Biochemist: The target is the bacterial mRNA interferase HigB: MRVIAKKTLQNFWEKFPNSKQQLLSWYQVFDKNNFDNSNAVKAVFGSADFIGNNKVIFNICGNHYRLIVKINYTTQIVYILFVGTHSEYDNLKNIKTL

The starting binder is a nanobody, numbered sequentially rather than by an antibody scheme: QVQLQESGGGLVQAGGSLRLSCAASGTSGIIFAMGWYRQAPGKERELVAGIFLGDLIYYADSVKGRFTISRDNAKNTVYLQMNSLKPEDTAVYYCAVELDTDDGYDDDNDYWGQGTQVTVSS

Co-folded model of the target and the binder:
């Protein structure tokens, strides 16, 4: 799938270097694979939280960071909506409208 | 009903320029992504350039430095300025728009134009 954008992850792990390895691993899985549906994603990321409208929450470094994406299975694009600390995630007012 | 009006295609000599336009109307949600795909005969459709998440710009490696994508938010219009055109840029160019609706349904807020032919002669 095409990840839009890797630069968003790079900017984040430059601020939070301990996130780099898991964010890069996440990126490489999506970059190198095509997923036909949410079940295929869940088979690889069993702890991911599927919140409707093809939006998915990933936990990075256990509970320290959150990654929220939207997946378009037709175009094979993954949009990075949010990457941040647990505190920053808790302060989001409406994650469904990201 | 979402409608996409594409314009600006045509025949041009190598090294020339064209500007594509795509105006979106009838949108009932937030425009999440706007972009240009192209399909050459016998090839798969490929993403050329896009504006995602309001302001993230993407270019395919084959067009970086030659093509510039921009938008007019007031008109819901996306533009593709194509400079230094090559014969390998010959394709049908499609505008695509993705809406982000918070209606609880997964999928399929992708809308496609009918395509505009770009032909670059050597």
């Amino acid at each position: 799938m095409r990840v839009i954008a890797k630069k968003t992850l790079q900017n984040f792990w430059e601020k939070f270097p301990n996130s780099k390895q898991q964010l890069l691993s996440w990126y490489q899985v999506f970059d190198k694979n095509n997923f036909d549906n949410s079940n295929a994603v869940k088979a690889v990321f069993g702890s991911a939280d599927f919140i409707g409208n093809n939006k998915v929450i990933f936990n990075i470094c256990g509970n320290h960071y959150r990654l929220i994406v939207k997946i378009n299975y037709t175009t094979q694009i993954v949009y990075i909506l949010f990457v941040g600390t647990h505190s920053e995630y808790d302060n989001l007012k409406n994650i469904k409208t990201l | 009903q979402v409608q996409l009006q594409e314009s600006g295609g045509g025949l041009v000599q190598a090294g020339g320029s064209l500007r594509l336009s795509c105006a979106a109307s009838g949108t009932s949600g937030i425009i999440f992504a706007m972009g240009w795909y192209r399909q050459a005969p016998g090839k798969e459709r490929e993403l050329v350039a896009g504006i995602f998440l309001g302001d993230l710009i993407y270019y395919a490696d084959s067009v970086k430095g030659r093509f510039t994508i921009s938008r007019d938010n007031a008109k819901n219009t996306v533009y593709l300025q194509m400079n230094s055109l090559k014969p390998e840029d010959t394709a049908v160019y499609y505008c695509a728009v993705e809406l982000d609706t918070d209606d609880g349904y997964d999928d399929d807020n992708d809308y496609w134009g009918q395509g505009t032919q770009v032909t670059v002669s050597s």

Where is the site?

Structural biologist: It spans HigB strand residues, including R2, I4, K55, K70, N72, Y79 and L81, and loop residues such as N53, N54, Y73 and T74. Every structure and binding effect here is computed, not measured. The starting nanobody, our first baseline, has no reliable docked position.

Biochemist: What do F52Y in CDR2 and E98D in CDR3 do together?

Structural biologist: Predicted affinity is about unchanged, so neither is kept. The mutant does dock: its Y52 rests against target I4 and Y79 and hydrogen-bonds to I4's backbone, while its D98 hydrogen-bonds to target N72. There are no dependable earlier contacts for comparison.

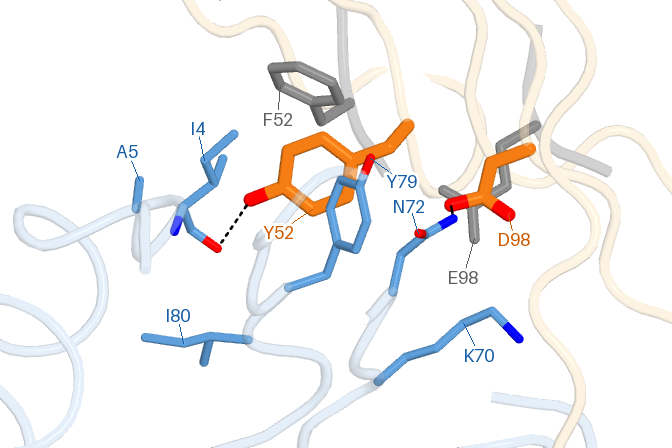
F52Y and E98D near target I4, N72 and Y79, with old side chains gray, new ones orange and target residues blue. Throughout, dashed lines are the polar contacts of just the one model drawn; the text counts only contacts that most of the models share.

Biochemist: And A33I, in CDR1?

Structural biologist: The calculation disfavors it. Isoleucine adds branched bulk, but neither version docks convincingly, so contacts cannot explain the loss.

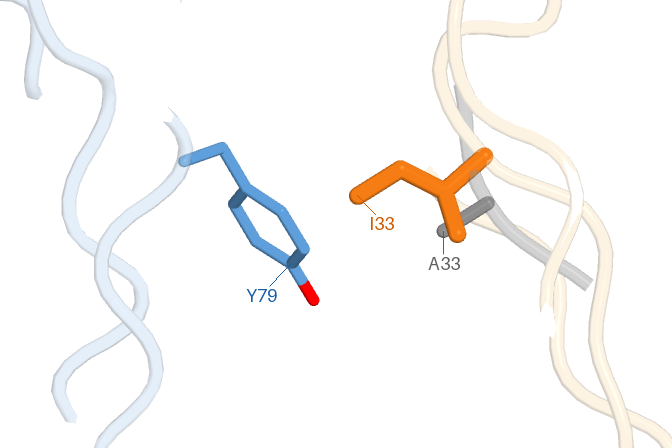
A33I beside target Y79.

Biochemist: What about T101N in CDR3?

Structural biologist: The predicted effect is neutral, and threonine stays. The asparagine, another small polar residue, finds no lasting partner on HigB.

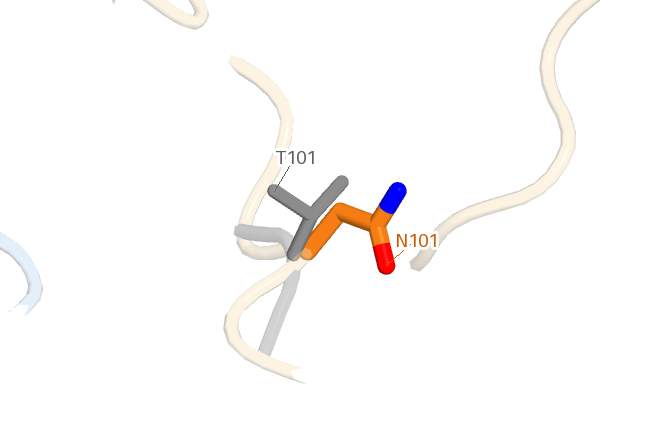
A33I's fellow binder position 101, showing T101N with no target residue close enough to draw.

Biochemist: Next door, D100N?

Structural biologist: Predicted affinity hardly moves, so aspartate remains. The mutation removes a negative charge, but with both placements uncertain, it says little about that charge's role.

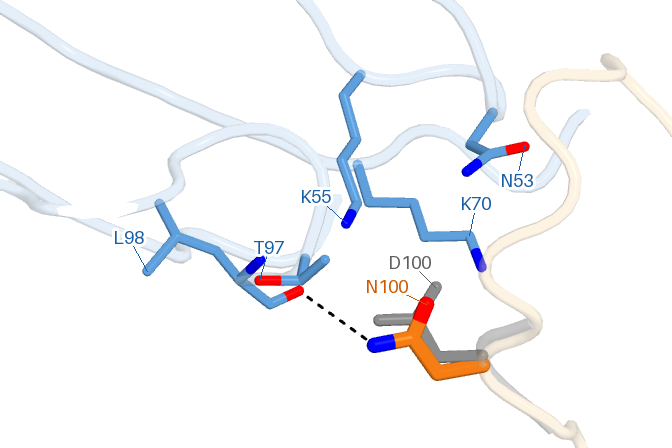
D100N with target N53, K55 and K70.

Biochemist: And the same swap further along CDR3, D110N?

Structural biologist: Predicted affinity is higher, and this becomes the baseline. The nanobody now has a defined position, with N110 hydrogen-bonding to target N72 and lying against target T74. An amide can donate hydrogen bonds as well as accept them, which may suit this uncharged polar patch better than a carboxylate.

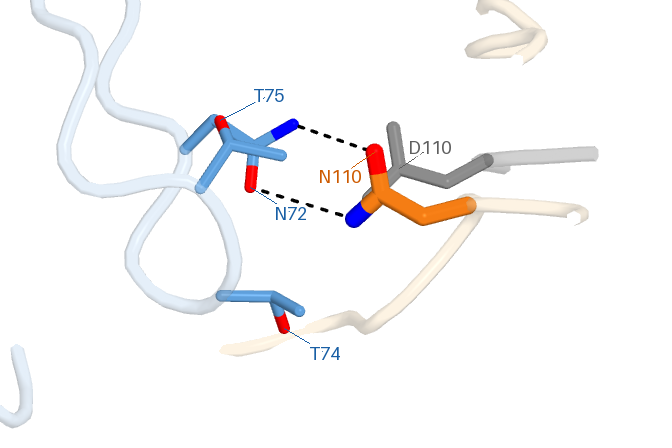
D110N with target N72, T74 and T75.

Biochemist: How does D106L in CDR3 compare with that?

Structural biologist: It is expected to be a weaker binder. The baseline's D106 touches target N37, hydrogen-bonds to target S38, and reaches target N54 through its own backbone. Leucine's side chain cannot hydrogen-bond, which may be why the mutant no longer docks reliably.

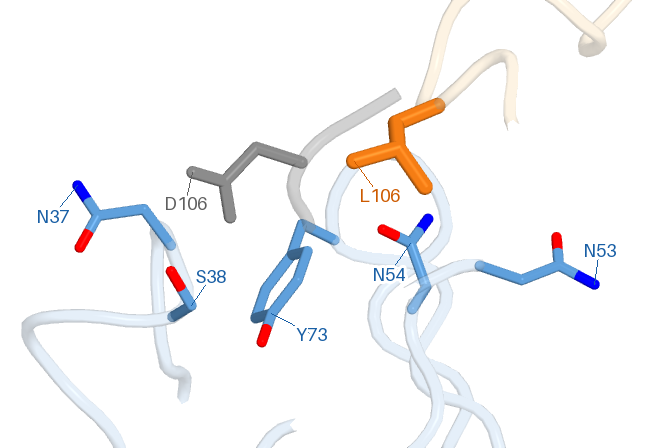
D106L laid onto the earlier design's pose, near target N37, S38 and N54.

Biochemist: What happens with D100Y?

Structural biologist: The predicted effect is negative. In this baseline, D100 forms a salt bridge with target K70 and a hydrogen bond to target N53. With tyrosine, the placement becomes uncertain. Since asparagine was neutral here, albeit before there was a clear pose, bulk may matter as much as charge.

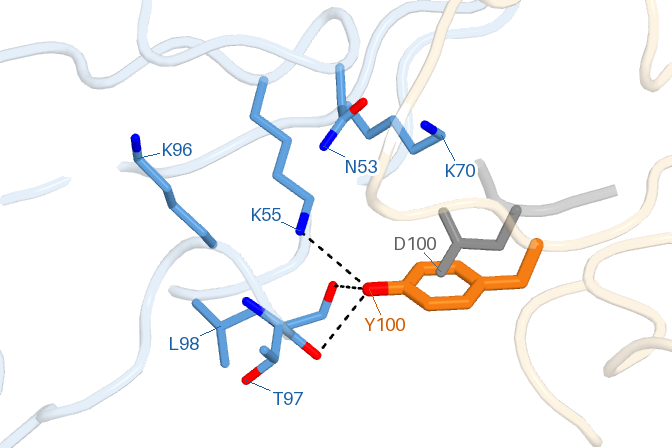
D100Y with target N53, K55 and K70.

Biochemist: Suppose A33I is combined with N110F?

Structural biologist: Predicted affinity is far lower. Binder A33 only grazes target Y79, whereas binder N110 has a bond to target N72 that phenylalanine cannot make. The mutant has no trustworthy pose. A33I was already disfavored alone, so we cannot pin the loss on N110F.

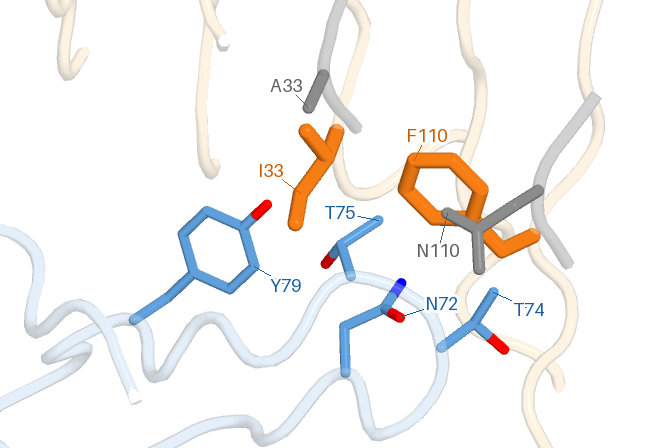
A33I and N110F with target N72, T74 and Y79.

Biochemist: And E98L with N110S?

Structural biologist: That pair is strongly disfavored by the calculation. Binder E98 hydrogen-bonds to target N72 and Y79, and binder N110 also engages N72. Leucine removes one polar group and serine shortens the other, plausibly undoing that network, and the docking becomes unreliable. Their separate effects are unknown.

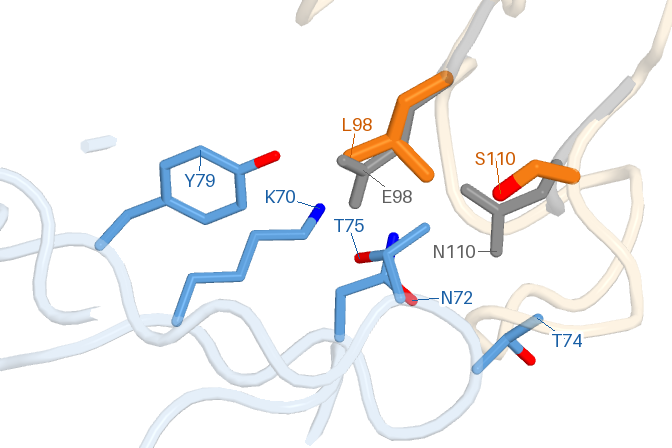
E98L and N110S laid onto the earlier design's pose, near target N72, T74 and Y79.

Biochemist: What does reversing a charge with D106K do?

Structural biologist: It lowers predicted affinity. Lysine keeps none of the aspartate's contacts with target N37, S38 and N54, and the binder's framework L47 also loses touch with target R2. Taken with the leucine result, this suggests the position prefers a short hydrogen-bond acceptor.

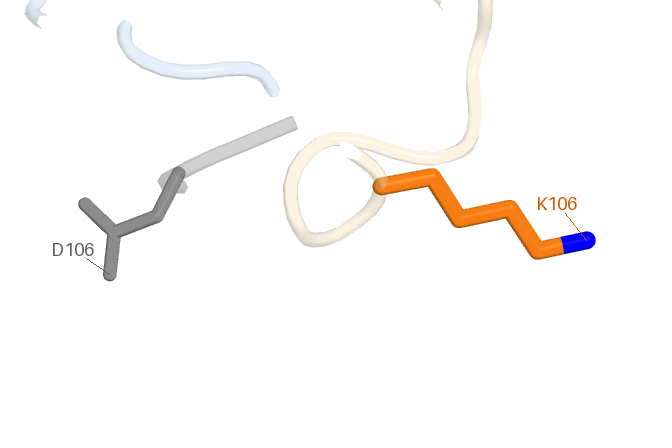
D106K with the old binder laid onto the new pose and no target residue close enough to draw.

Biochemist: Over in CDR2, G54R?

Structural biologist: The calculation favors it, and it joins D110N in the baseline. Glycine had no persistent contact, and arginine merely brushes target T97. Meanwhile, the salt bridge to target K70 passes from binder D100 to E98. The benefit may be indirect, as the arginine's own contact hardly explains it.

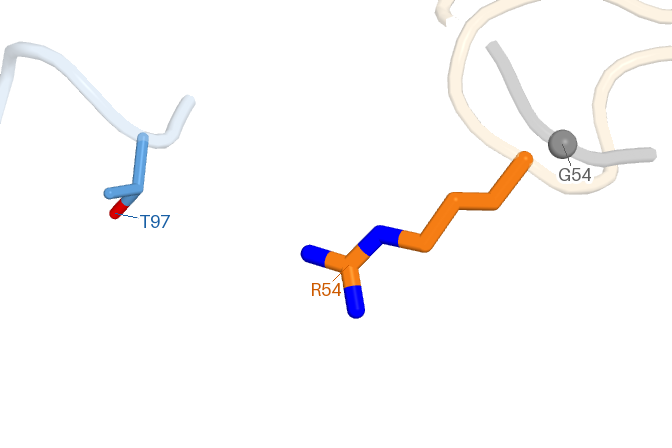
G54R beside target T97.

Biochemist: How about T101L?

Structural biologist: There is no appreciable predicted change, and it is not kept. The backbone bond from binder 101 to target N53 disappears, but binder D106 gains bonds to the backbone of target N53 and N54, and binder E98 settles against target Y79. These shifts may cancel.

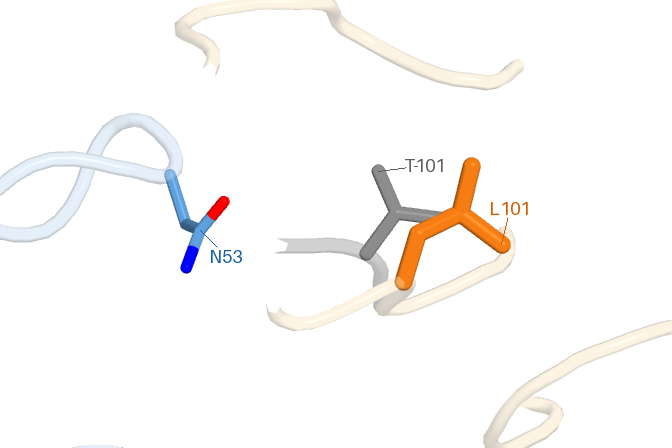
T101L beside target N53.

Biochemist: And L99E, also in CDR3?

Structural biologist: Predicted affinity stays level, so leucine is retained. It only skims target K70, and glutamate makes no stable contact despite its complementary charge. Binder E98 loses its salt bridge, and the bonds to target N53 move from binder D100 and T101 to D102, D103 and G104. The loop seems able to hold N53 in several ways.

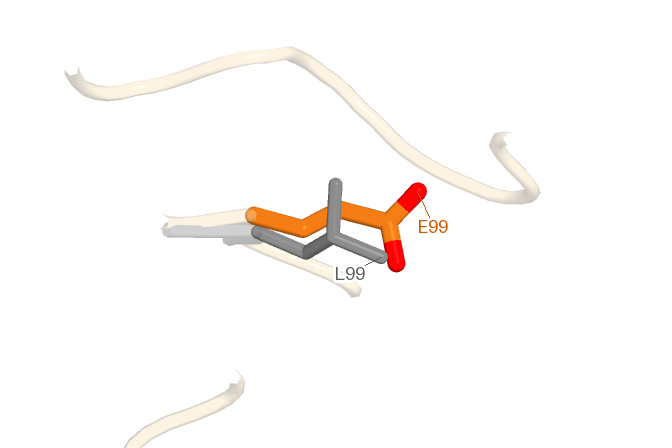
L99E, with no target residue close enough to draw.

Biochemist: What comes of D107Y in that loop?

Structural biologist: This is expected to be a stronger binder, and it is the new baseline. Either residue bonds to target N54 through its backbone, so the differences lie elsewhere. Binder G104 and Y105 gain backbone bonds to target N53, while binder D100 lets go of N53 and takes the K70 salt bridge back from E98. Tyrosine may help by changing how the loop sits.

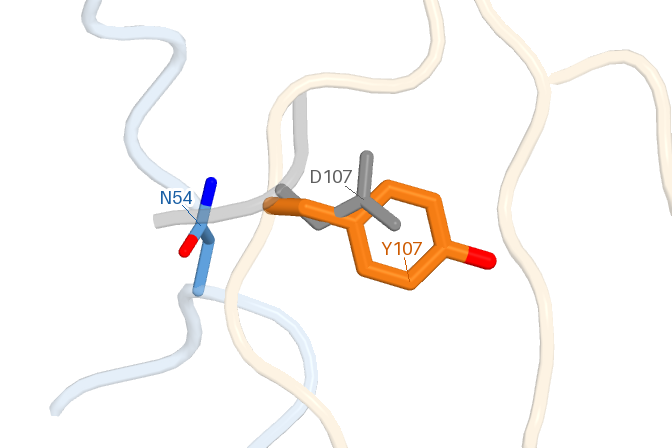
D107Y beside target N54.

Biochemist: And its neighbor, D108L?

Structural biologist: The predicted effect is strongly negative. Binder D108 nestles against target N72, Y73 and T74, hydrogen-bonding to N54, T74 and the backbone of Y73 and T74. Leucine keeps only the packing against N72. Binder G104, D106 and Y107 also lose contacts with target N53 or N54, though D100 regains one. The carboxylate probably anchors this stretch of CDR3.

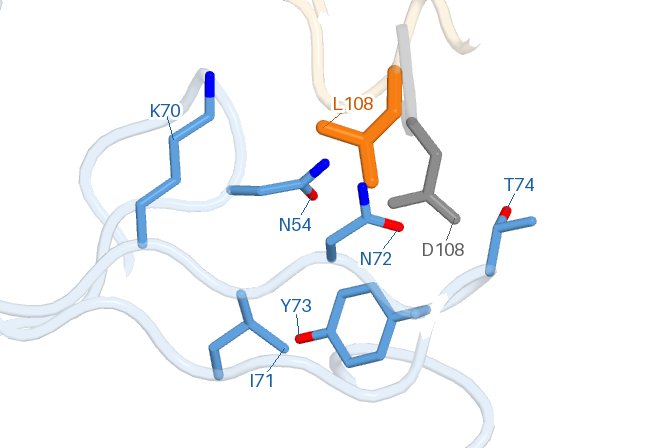
D108L with target N54, N72, Y73 and T74.

Biochemist: What about I57T in CDR2 with N109Y in CDR3?

Structural biologist: Predicted affinity rises, and both are carried forward. Neither position touches HigB consistently, before or after. Binder Y107 even loses its bond to target N54, and binder W112 its packing on target T75. The contacts do not explain the gain, and neither mutation can be credited alone.

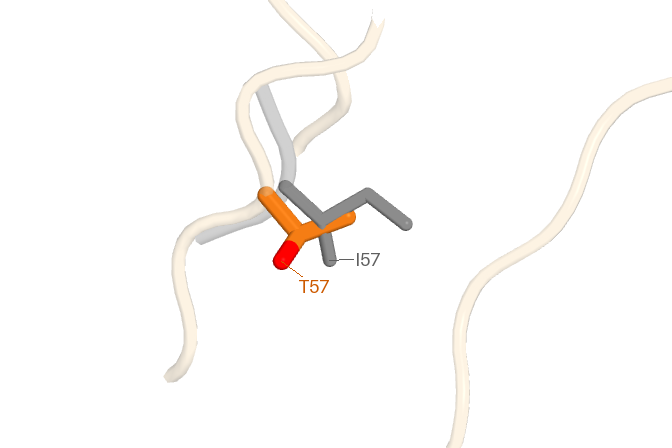
I57T, with no target residue close enough to draw.

Biochemist: Which design comes out best overall?

Structural biologist: The one carrying G54R, I57T, D107Y, N109Y and D110N. Its predicted affinity is far higher than the start's, and its interface is modelled with confidence.

Its sequence is: QVQLQESGGGLVQAGGSLRLSCAASGTSGIIFAMGWYRQAPGKERELVAGIFLRDLTYYADSVKGRFTISRDNAKNTVYLQMNSLKPEDTAVYYCAVELDTDDGYDYDYNYWGQGTQVTVSS

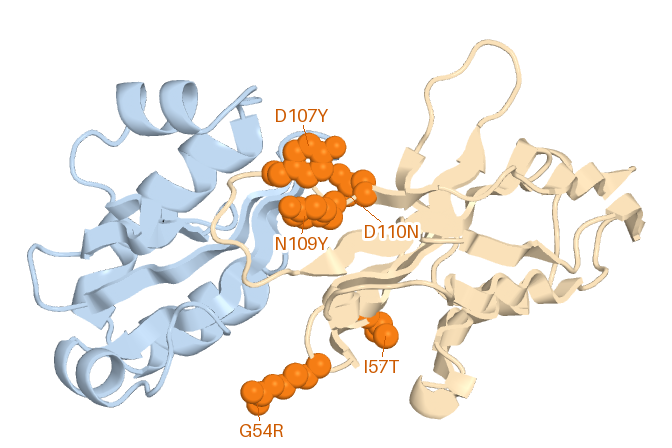
The final complex, with HigB pale blue, the nanobody pale orange and side chains that differ from the start as orange spheres.

Biochemist: So what does HigB want from a binder?

Structural biologist: The predictions favor large nonpolar side chains over its strands and a polar CDR3 along its loops. On the strands, binder F32 covers target K70, Y79 and L81, F52 covers I4 and Y79, and L47, L56 and Y58 gather around R2 and I4, with Y58 hydrogen-bonding to R2. That patch is inferred from the model and little tested by mutation.

In CDR3, they favor D108 bonding to target N54, Y73 and T74, and D106 to the backbone of target N53 and N54. Binder E98 engages target N72 and Y79, a neutral amide at binder 110 also meets N72, and the compact D100 pairs with target K55 and K70. Binder T101, G104 and Y105 hold target N53 through their backbones, and positions 99 and 101 tolerate the swaps tried.

The calculations argue against leucine at binder 106 or 108, lysine at 106, tyrosine at 100, isoleucine at 33, and replacing E98 and N110 together with leucine and serine. They favor keeping those polar anchors while varying positions whose side chains make little direct contact, such as binder 54, 57, 107 and 109.